# A nanobody on the helical face of a Lactococcus LXG protein

A phenylalanine, large and hydrophobic among mostly charged neighbours, marked the binding site on this LXG domain-containing protein from Lactococcus. The binder was a 120-residue nanobody (VHH), numbered sequentially rather than by an antibody scheme. All structures and binding effects below came from prediction, not laboratory measurement.

Target sequence: MKIKDNYERLQVRAGIDNVEKSLFETRTHLSGAISRTNFGSSGSKELQEAHTAFKAVDGLLYEATRELRDIEDMF

Starting nanobody: QVQLVETGGGLVQAGGSLRLSCAASGNISSIDDMGWFRQAPGKQRELVAAITRSLKAFYADSVKGRFTISRDNTKGSVYLQMNSLKPEDTAVYYCAAGPLFLTEDDAAYWGRGTQVTVSS

Backbone model:
Amino acid sequence: MKIKDNYERLQVRAGIDNVEKSLFETRTHLSGAISRTNFGSSGSKELQEAHTAFKAVDGLLYEATRELRDIEDMF
Amino acid sequence: QVQLVETGGGLVQAGGSLRLSCAASGNISSIDDMGWFRQAPGKQRELVAAITRSLKAFYADSVKGRFTISRDNTKGSVYLQMNSLKPEDTAVYYCAAGPLFLTEDDAAYWGRGTQVTVSS
């Protein structure tokens, strides 16, 4: 259910928009790091571990973005 | 299941414009994000632009100010207006959709792609 336009709704959406922009930019940089470490079995063990860790961090950012979308849908 | 169909690709001279369209059909209520990726020969597929159900748009730095993404939620369509085209924009452009995405691993649905060629 969405709240009709009002001052409170606009304040919440501005906050969500700012956080989503930051998450987008962060995930964009992280996508580059994932790409630069994507050597598969040809990479060192340390490189493979870094690649896996970057993907795990990206998964957390994905979940954070999903939570923001759930909040947005309430308003 | 969602199907995505791109149209509007073609050959254009540098400095020109093209407008890509992508029509979604099927269970489109499961889609939160829609957008465009592109892949040039020998390069990895990269995000070009994305747009949320609430019409918030995001762009790769390389296309900011030149490309505009828009969306019609009632039709389940997404559009990419490409202005001031450069030869480096030459690629196959793919429509993509999903609950949310910034990488190709996140997209749940993909179109077949449409070729955009920008000649100098």

Initially, the nanobody's CDR2 lay along the target's Asp17, Glu20, Lys21 and Phe24, CDR3 spanned Phe24, Arg27, Tyr62, Thr65 and Arg66, and Asp33 in CDR1 paired with target Arg69. Each round made substitutions in the current lead, the best nanobody so far, and was judged against it.

## Around target Phe24 and Arg69

Round 1. With Leu102→Ile/Thr103→Ser in CDR3, the nanobody was predicted to bind about as tightly as the starting design. Ile102 rested against target Phe24 and Arg27 as leucine had, suggesting that either branching pattern fitted. Ser103 gave up only a glancing contact with target Ser31. The lead stayed unchanged.

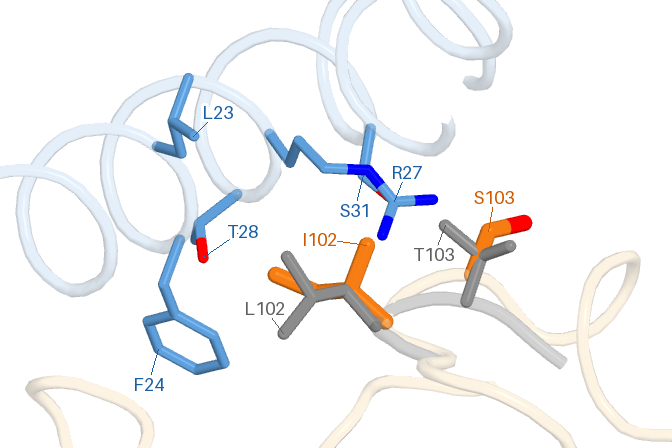
Leu102→Ile/Thr103→Ser near target Phe24, Arg27 and Ser31, with old side chains gray, new ones orange and target residues blue. Only one of the repeated predictions is pictured each time, with dashes for its possible hydrogen bonds; some don't hold up in repeat predictions, and the text doesn't count them.

Round 2. Asp33→Ile/Leu100→Asp appeared detrimental to predicted binding and was dropped. The variant could not be placed reliably on the target. Isoleucine could not replace Asp33's salt bridge to target Arg69, and aspartate put a charge where Leu100 had covered target Tyr62, Thr65 and Arg66. Either could have been responsible.

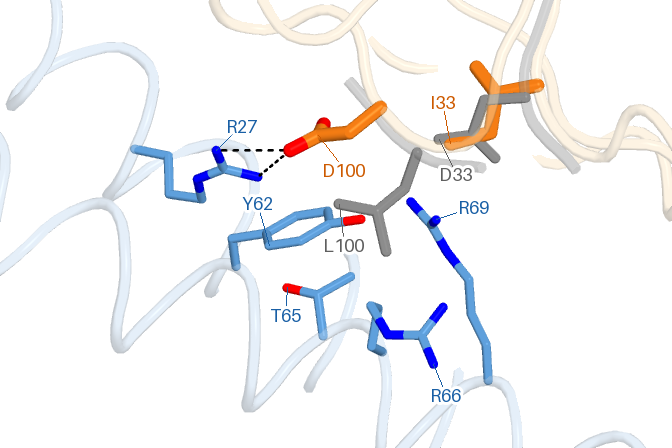
Leu100→Asp/Asp33→Ile with target Tyr62, Thr65, Arg66 and Arg69.

Round 3. Phe58→Trp/Thr103→Lys was predicted to lower affinity and was not kept. Its binding position was uncertain. Phe58 in CDR2 had nestled against target Glu20, Lys21 and Phe24, where tryptophan may have been too bulky. Lys103 also introduced a positive charge, possibly near target Arg27.

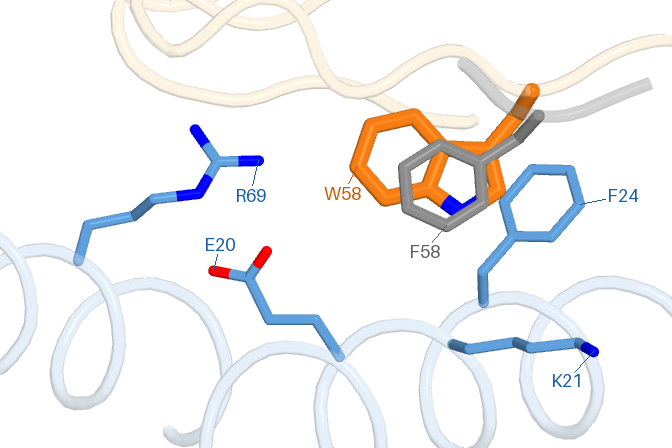
Phe58→Trp beside target Glu20, Lys21 and Phe24.

## CDR2 and CDR3 across the helices

Round 4. Modelled binding after Lys56→Arg/Leu102→Met was better than the current lead's, and both were carried forward. Lys56 had formed salt bridges with target Asp17 and Glu20. Arg56 kept them and also reached Glu72, despite approaching the target's positive Arg13 and Arg69. Met102 retained leucine's contacts with target Phe24 and Arg27. Arginine's broader charged group offered a plausible explanation, though methionine may have contributed.

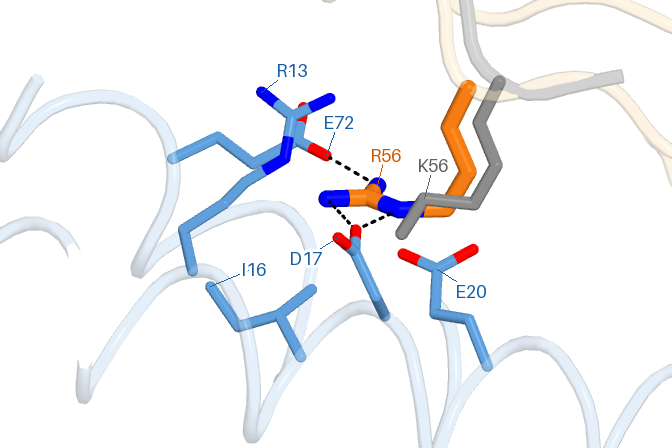
Lys56→Arg among target Arg13, Asp17, Glu20 and Glu72.

Round 5. With Pro99→Tyr/Leu100→Ile/Asp105→Gly, the predicted interaction was greatly reinforced, and this variant became the lead. Pro99 had made no lasting contact, whereas Tyr99 lay against target Arg66, an arrangement that suits a flat ring and an arginine. Ile100 still covered target Tyr62, Thr65 and Arg66 but no longer Arg69. Position 105 stayed out of contact. The gain came despite losing the bonds from nanobody Gln44 and Asp106 to target Ser35 and Arg27, respectively. Tyrosine was a likely contributor, but was not tested alone.

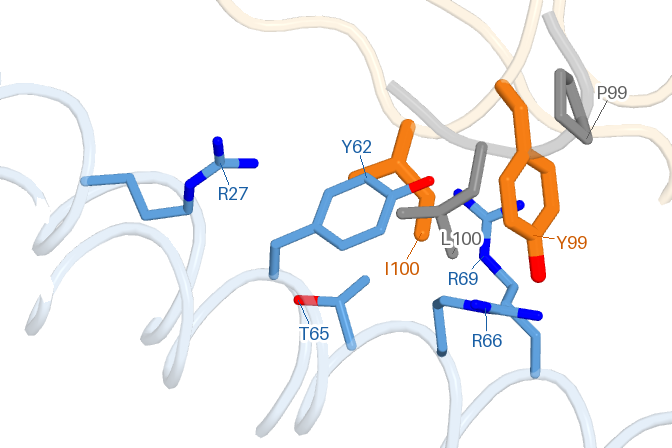
Leu100→Ile/Pro99→Tyr with target Tyr62, Thr65, Arg66 and Arg69.

Round 6. Carrying Arg56→Lys/Phe58→Trp/Ile100→Arg/Met102→Asp, the nanobody was predicted to bind far more loosely, and the lead stood. No dependable complex emerged. Charges had replaced the hydrophobic side chains against target Tyr62 and Phe24, with Arg100 also facing likely repulsion from target Arg66. The changes in CDR2 prevented assigning a single cause.

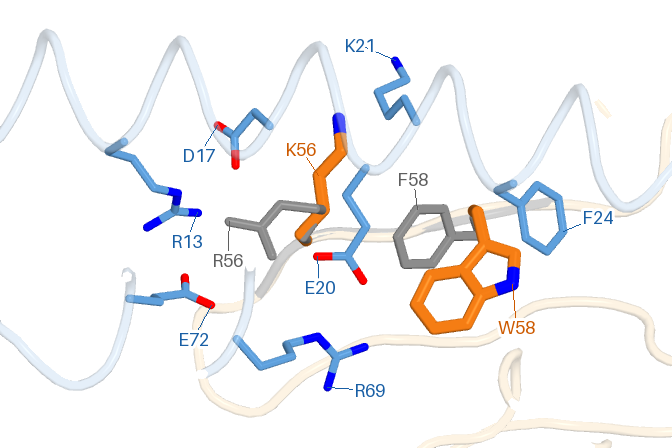
Arg56→Lys/Phe58→Trp, overlaid on the earlier design's pose, with target Asp17, Glu20, Lys21 and Phe24.

Round 7. Asp33→Thr/Arg56→Lys/Phe58→Tyr/Met102→Leu appeared highly detrimental to computed binding and was discarded. The model could not settle on a placement. Lys56 and Leu102 had both been accommodated in the starting design, so suspicion fell more on losing Asp33's charge opposite target Arg69, or on adding a hydroxyl to the ring beside target Phe24.

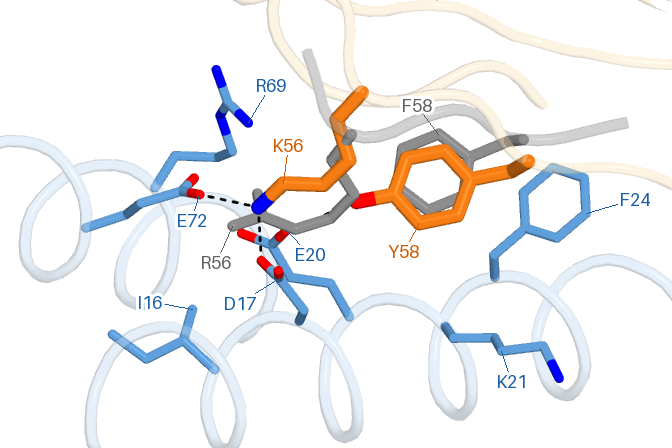
Arg56→Lys/Phe58→Tyr near target Asp17, Glu20, Lys21 and Phe24.

Round 8. Phe58→Trp/Tyr99→Pro/Ile100→Leu/Met102→Asp was predicted to lower affinity sharply and was set aside. Its docking was unresolved. Pro99 removed the ring against target Arg66 and, with Leu100, partly undid round 5. Asp102 could in principle have paired with target Arg27, but offered little hydrophobic surface to Phe24. Trp58 again raised the possibility of crowding.

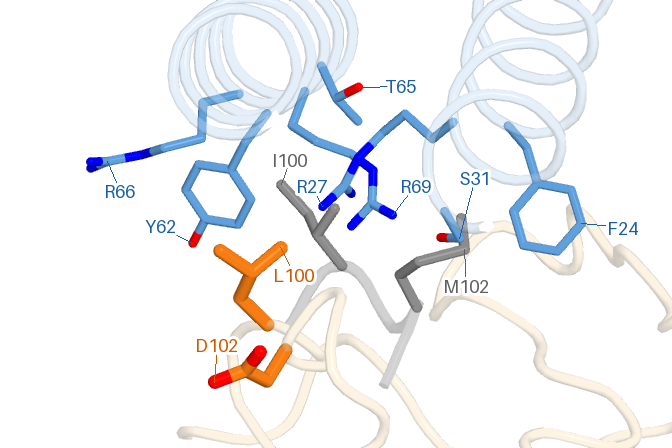
Ile100→Leu/Met102→Asp, overlaid on the earlier design's pose, with target Phe24, Arg27, Tyr62 and Arg66.

## Loop positions in and beside the interface

Round 9. Predicted binding after Leu55→Gly/Gly98→Ser was far worse than that of the current lead, which was retained. Neither position touched the target steadily before or after. Elsewhere, nanobody Lys64 lost its salt bridge to target Glu25, while Asp106 regained target Arg27 and Tyr62, and Ile100 regained Arg69. These shifts did not explain so large a decline; altered loop shape was one possibility.

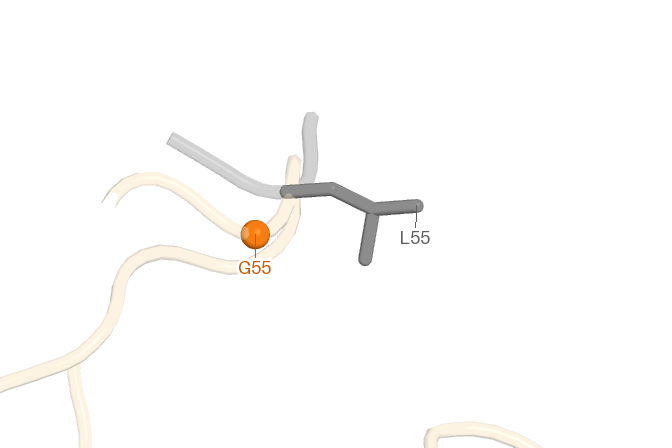
Leu55→Gly, with no target residue close enough to be drawn.

Round 10. With Ser54→Asp/Leu55→Ala/Tyr59→Met/Tyr99→Leu, the modelled interaction was severely undermined, and nothing was carried forward. No trustworthy placement was found. Ser54 had hydrogen-bonded to target Glu72, which aspartate would tend to repel, and Leu99 lacked the ring that had met target Arg66. Nanobody Tyr59 had only brushed target Phe24, and Leu55 had no persistent partner.

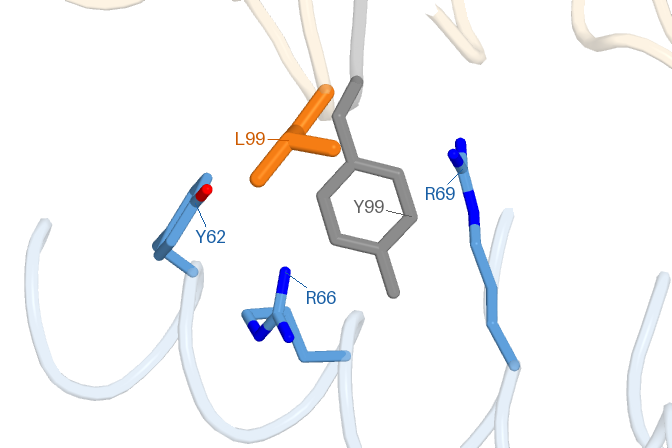
Tyr99→Leu near target Tyr62, Arg66 and Arg69.

Round 11. With Ile28→Thr/Arg56→Asn/Gly98→Ser/Phe101→Leu, the nanobody was predicted to bind more tightly and became the lead. Asn56 traded arginine's salt bridges for hydrogen bonds to the target's Asp17 backbone, Glu20 and Lys21. A neutral amide can both donate and accept such bonds, which may have suited this mixed-charge patch while removing repulsion from target Arg69.

Nanobody Ser54 switched from target Glu72 to Arg13, the Tyr99 backbone bonded to Arg69, and Met102 reached Glu20. Thr28, Ser98 and Leu101 made no stable contacts, though indirect contributions remained possible. Ser98, shared with round 9, was evidently tolerable in this setting.

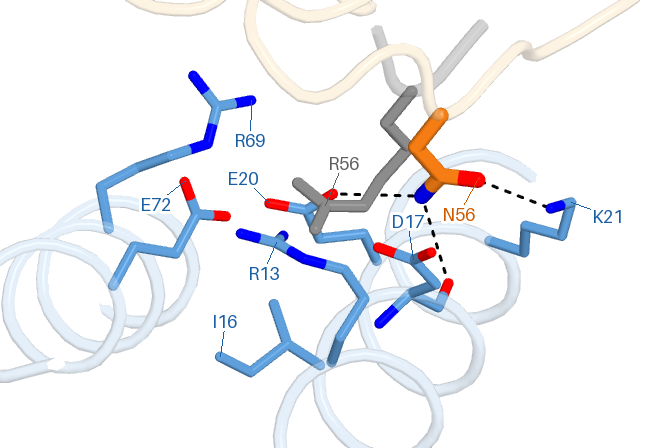
Arg56→Asn among target Asp17, Glu20, Lys21 and Arg69.

Round 12. Ser54→Leu/Phe58→Leu appeared very damaging to predicted binding and was rejected. Leu54 leaned on target Glu72 but could not keep serine's hydrogen bond to Arg13. Leu58 still met target Lys21 and Phe24, but no longer Glu20. Although unchanged, nanobody Asn56 lost its hydrogen bonds, suggesting that they depended on how its neighbours seated CDR2.

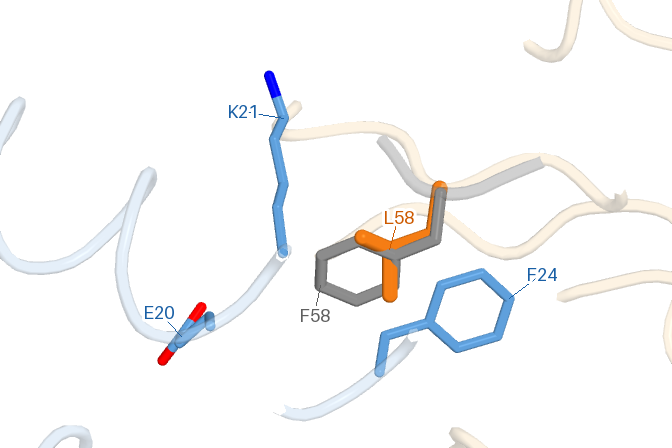
Phe58→Leu with target Glu20, Lys21 and Phe24.

## Facing target Arg27, Arg66 and Arg69

Round 13. Asp33→Asn/Ser54→Gln/Tyr99→Arg/Asp106→Tyr was computed to be strongly affinity-lowering and was not adopted. The complex was poorly defined. The variant removed the acids paired with target Arg69 and Arg27 and added a positive charge beside Arg66, probably a poor match for this basic surface. Gln54 also lengthened the side chain that had bonded to target Arg13.

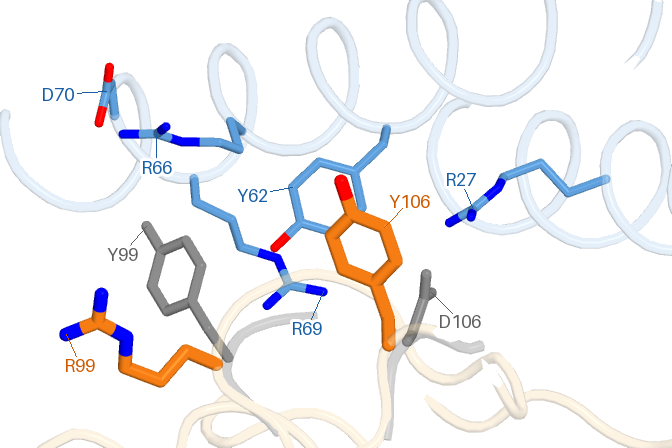
Tyr99→Arg/Asp106→Tyr, overlaid on the earlier design's pose, with target Arg27, Tyr62, Arg66 and Arg69.

Round 14. Expected binding after Thr28→Ile/Asn56→Lys/Tyr99→Pro/Ile100→Leu, all reversions to starting residues, was far worse, so the lead held. Lys56 formed salt bridges with target Asp17, Glu20 and Glu72 in place of asparagine's hydrogen bonds. Pro99 only grazed target Arg69, losing tyrosine's backbone bond there and its contact with Arg66. Leu100 kept isoleucine's partners and Ile28 had none, pointing tentatively to positions 56 and 99. Nanobody Ser54 and Lys64 also lost their bonds to target Arg13 and Glu25, respectively.

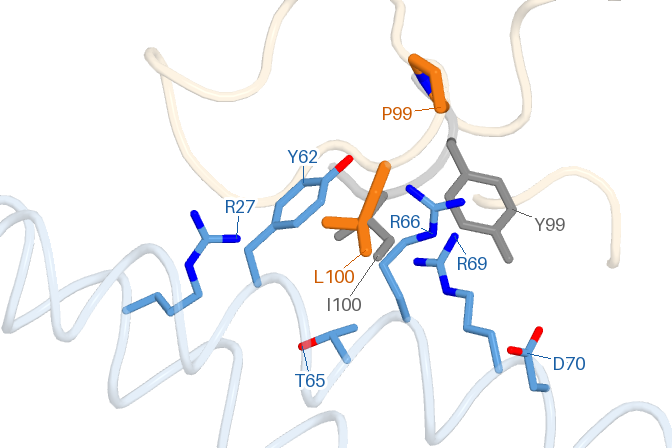
Ile100→Leu/Tyr99→Pro with target Tyr62, Thr65, Arg66 and Arg69.

Round 15. With Arg53→Gly/Asp106→Gly, the predicted interaction was greatly weakened, and the variant was dropped. It had no convincing placement. Glycine removed Asp106's salt bridge to target Arg27 and its contact with Tyr62. The round 5 lead had managed without that bridge, however, so added loop flexibility may also have mattered, including at position 53, which had no consistent target contact.

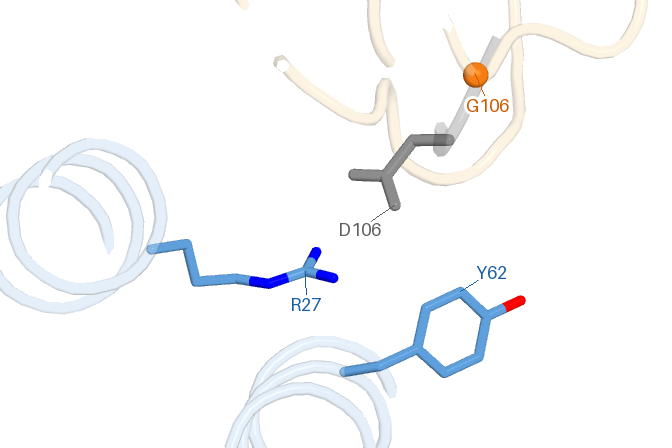
Asp106→Gly near target Arg27 and Tyr62.

Round 16. Bearing Asp33→Trp/Ile100→Arg/Asp106→Glu/Ala107→Pro, the nanobody was predicted to bind much more loosely and did not replace the lead. Its position on the target was again uncertain. Trp33 removed the charge opposite target Arg69, and Arg100 put a like charge near Arg66. Glu106 kept its charge with a longer reach, while proline at the non-contacting position 107 may have constrained CDR3. Their effects could not be separated.

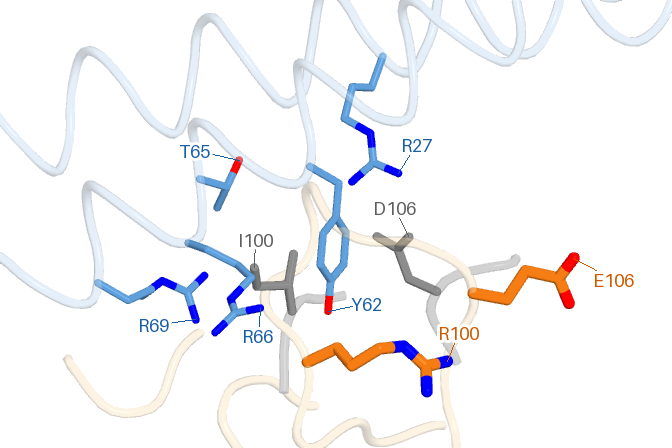
Ile100→Arg/Asp106→Glu, overlaid on the earlier design's pose, with target Arg27, Tyr62, Arg66 and Arg69.

## The interface as a whole

The best design overall came from round 11 and built on rounds 4 and 5. It had a confidently modelled interface and far better predicted binding than the start, from which it differed by Ile28→Thr/Lys56→Asn/Gly98→Ser/Pro99→Tyr/Leu100→Ile/Phe101→Leu/Leu102→Met/Asp105→Gly.

Final nanobody: QVQLVETGGGLVQAGGSLRLSCAASGNTSSIDDMGWFRQAPGKQRELVAAITRSLNAFYADSVKGRFTISRDNTKGSVYLQMNSLKPEDTAVYYCAASYILMTEGDAAYWGRGTQVTVSS

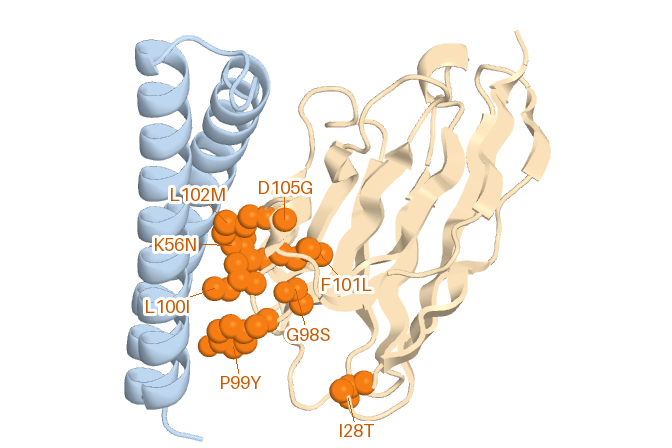
The whole final complex, with the target pale blue, the binder pale orange and side chains that differ from the start as orange spheres.

The predictions favored a hydrophobic centre: nanobody Phe58, Met102 and framework Leu47 around target Phe24, Ile100 over Tyr62 and Thr65, and an aromatic Tyr99 against Arg66 and Arg69. Around it, they favored acids at nanobody positions 33 and 106, facing target Arg69 and Arg27, with framework Lys64 pairing with Glu25. In CDR2, the preferred design used small, neutral hydrogen-bonding residues: Ser54 for target Arg13, and Asn56 for Asp17, Glu20 and Lys21.

Because substitutions always came in groups, these preferences remained inferences. The predictions argued against charges at positions 100 and 102, replacing Asp33, Phe58, Tyr99 or Asp106, enlarging Ser54, and putting glycine at 53 or 55, even though neither position held a steady contact with the target.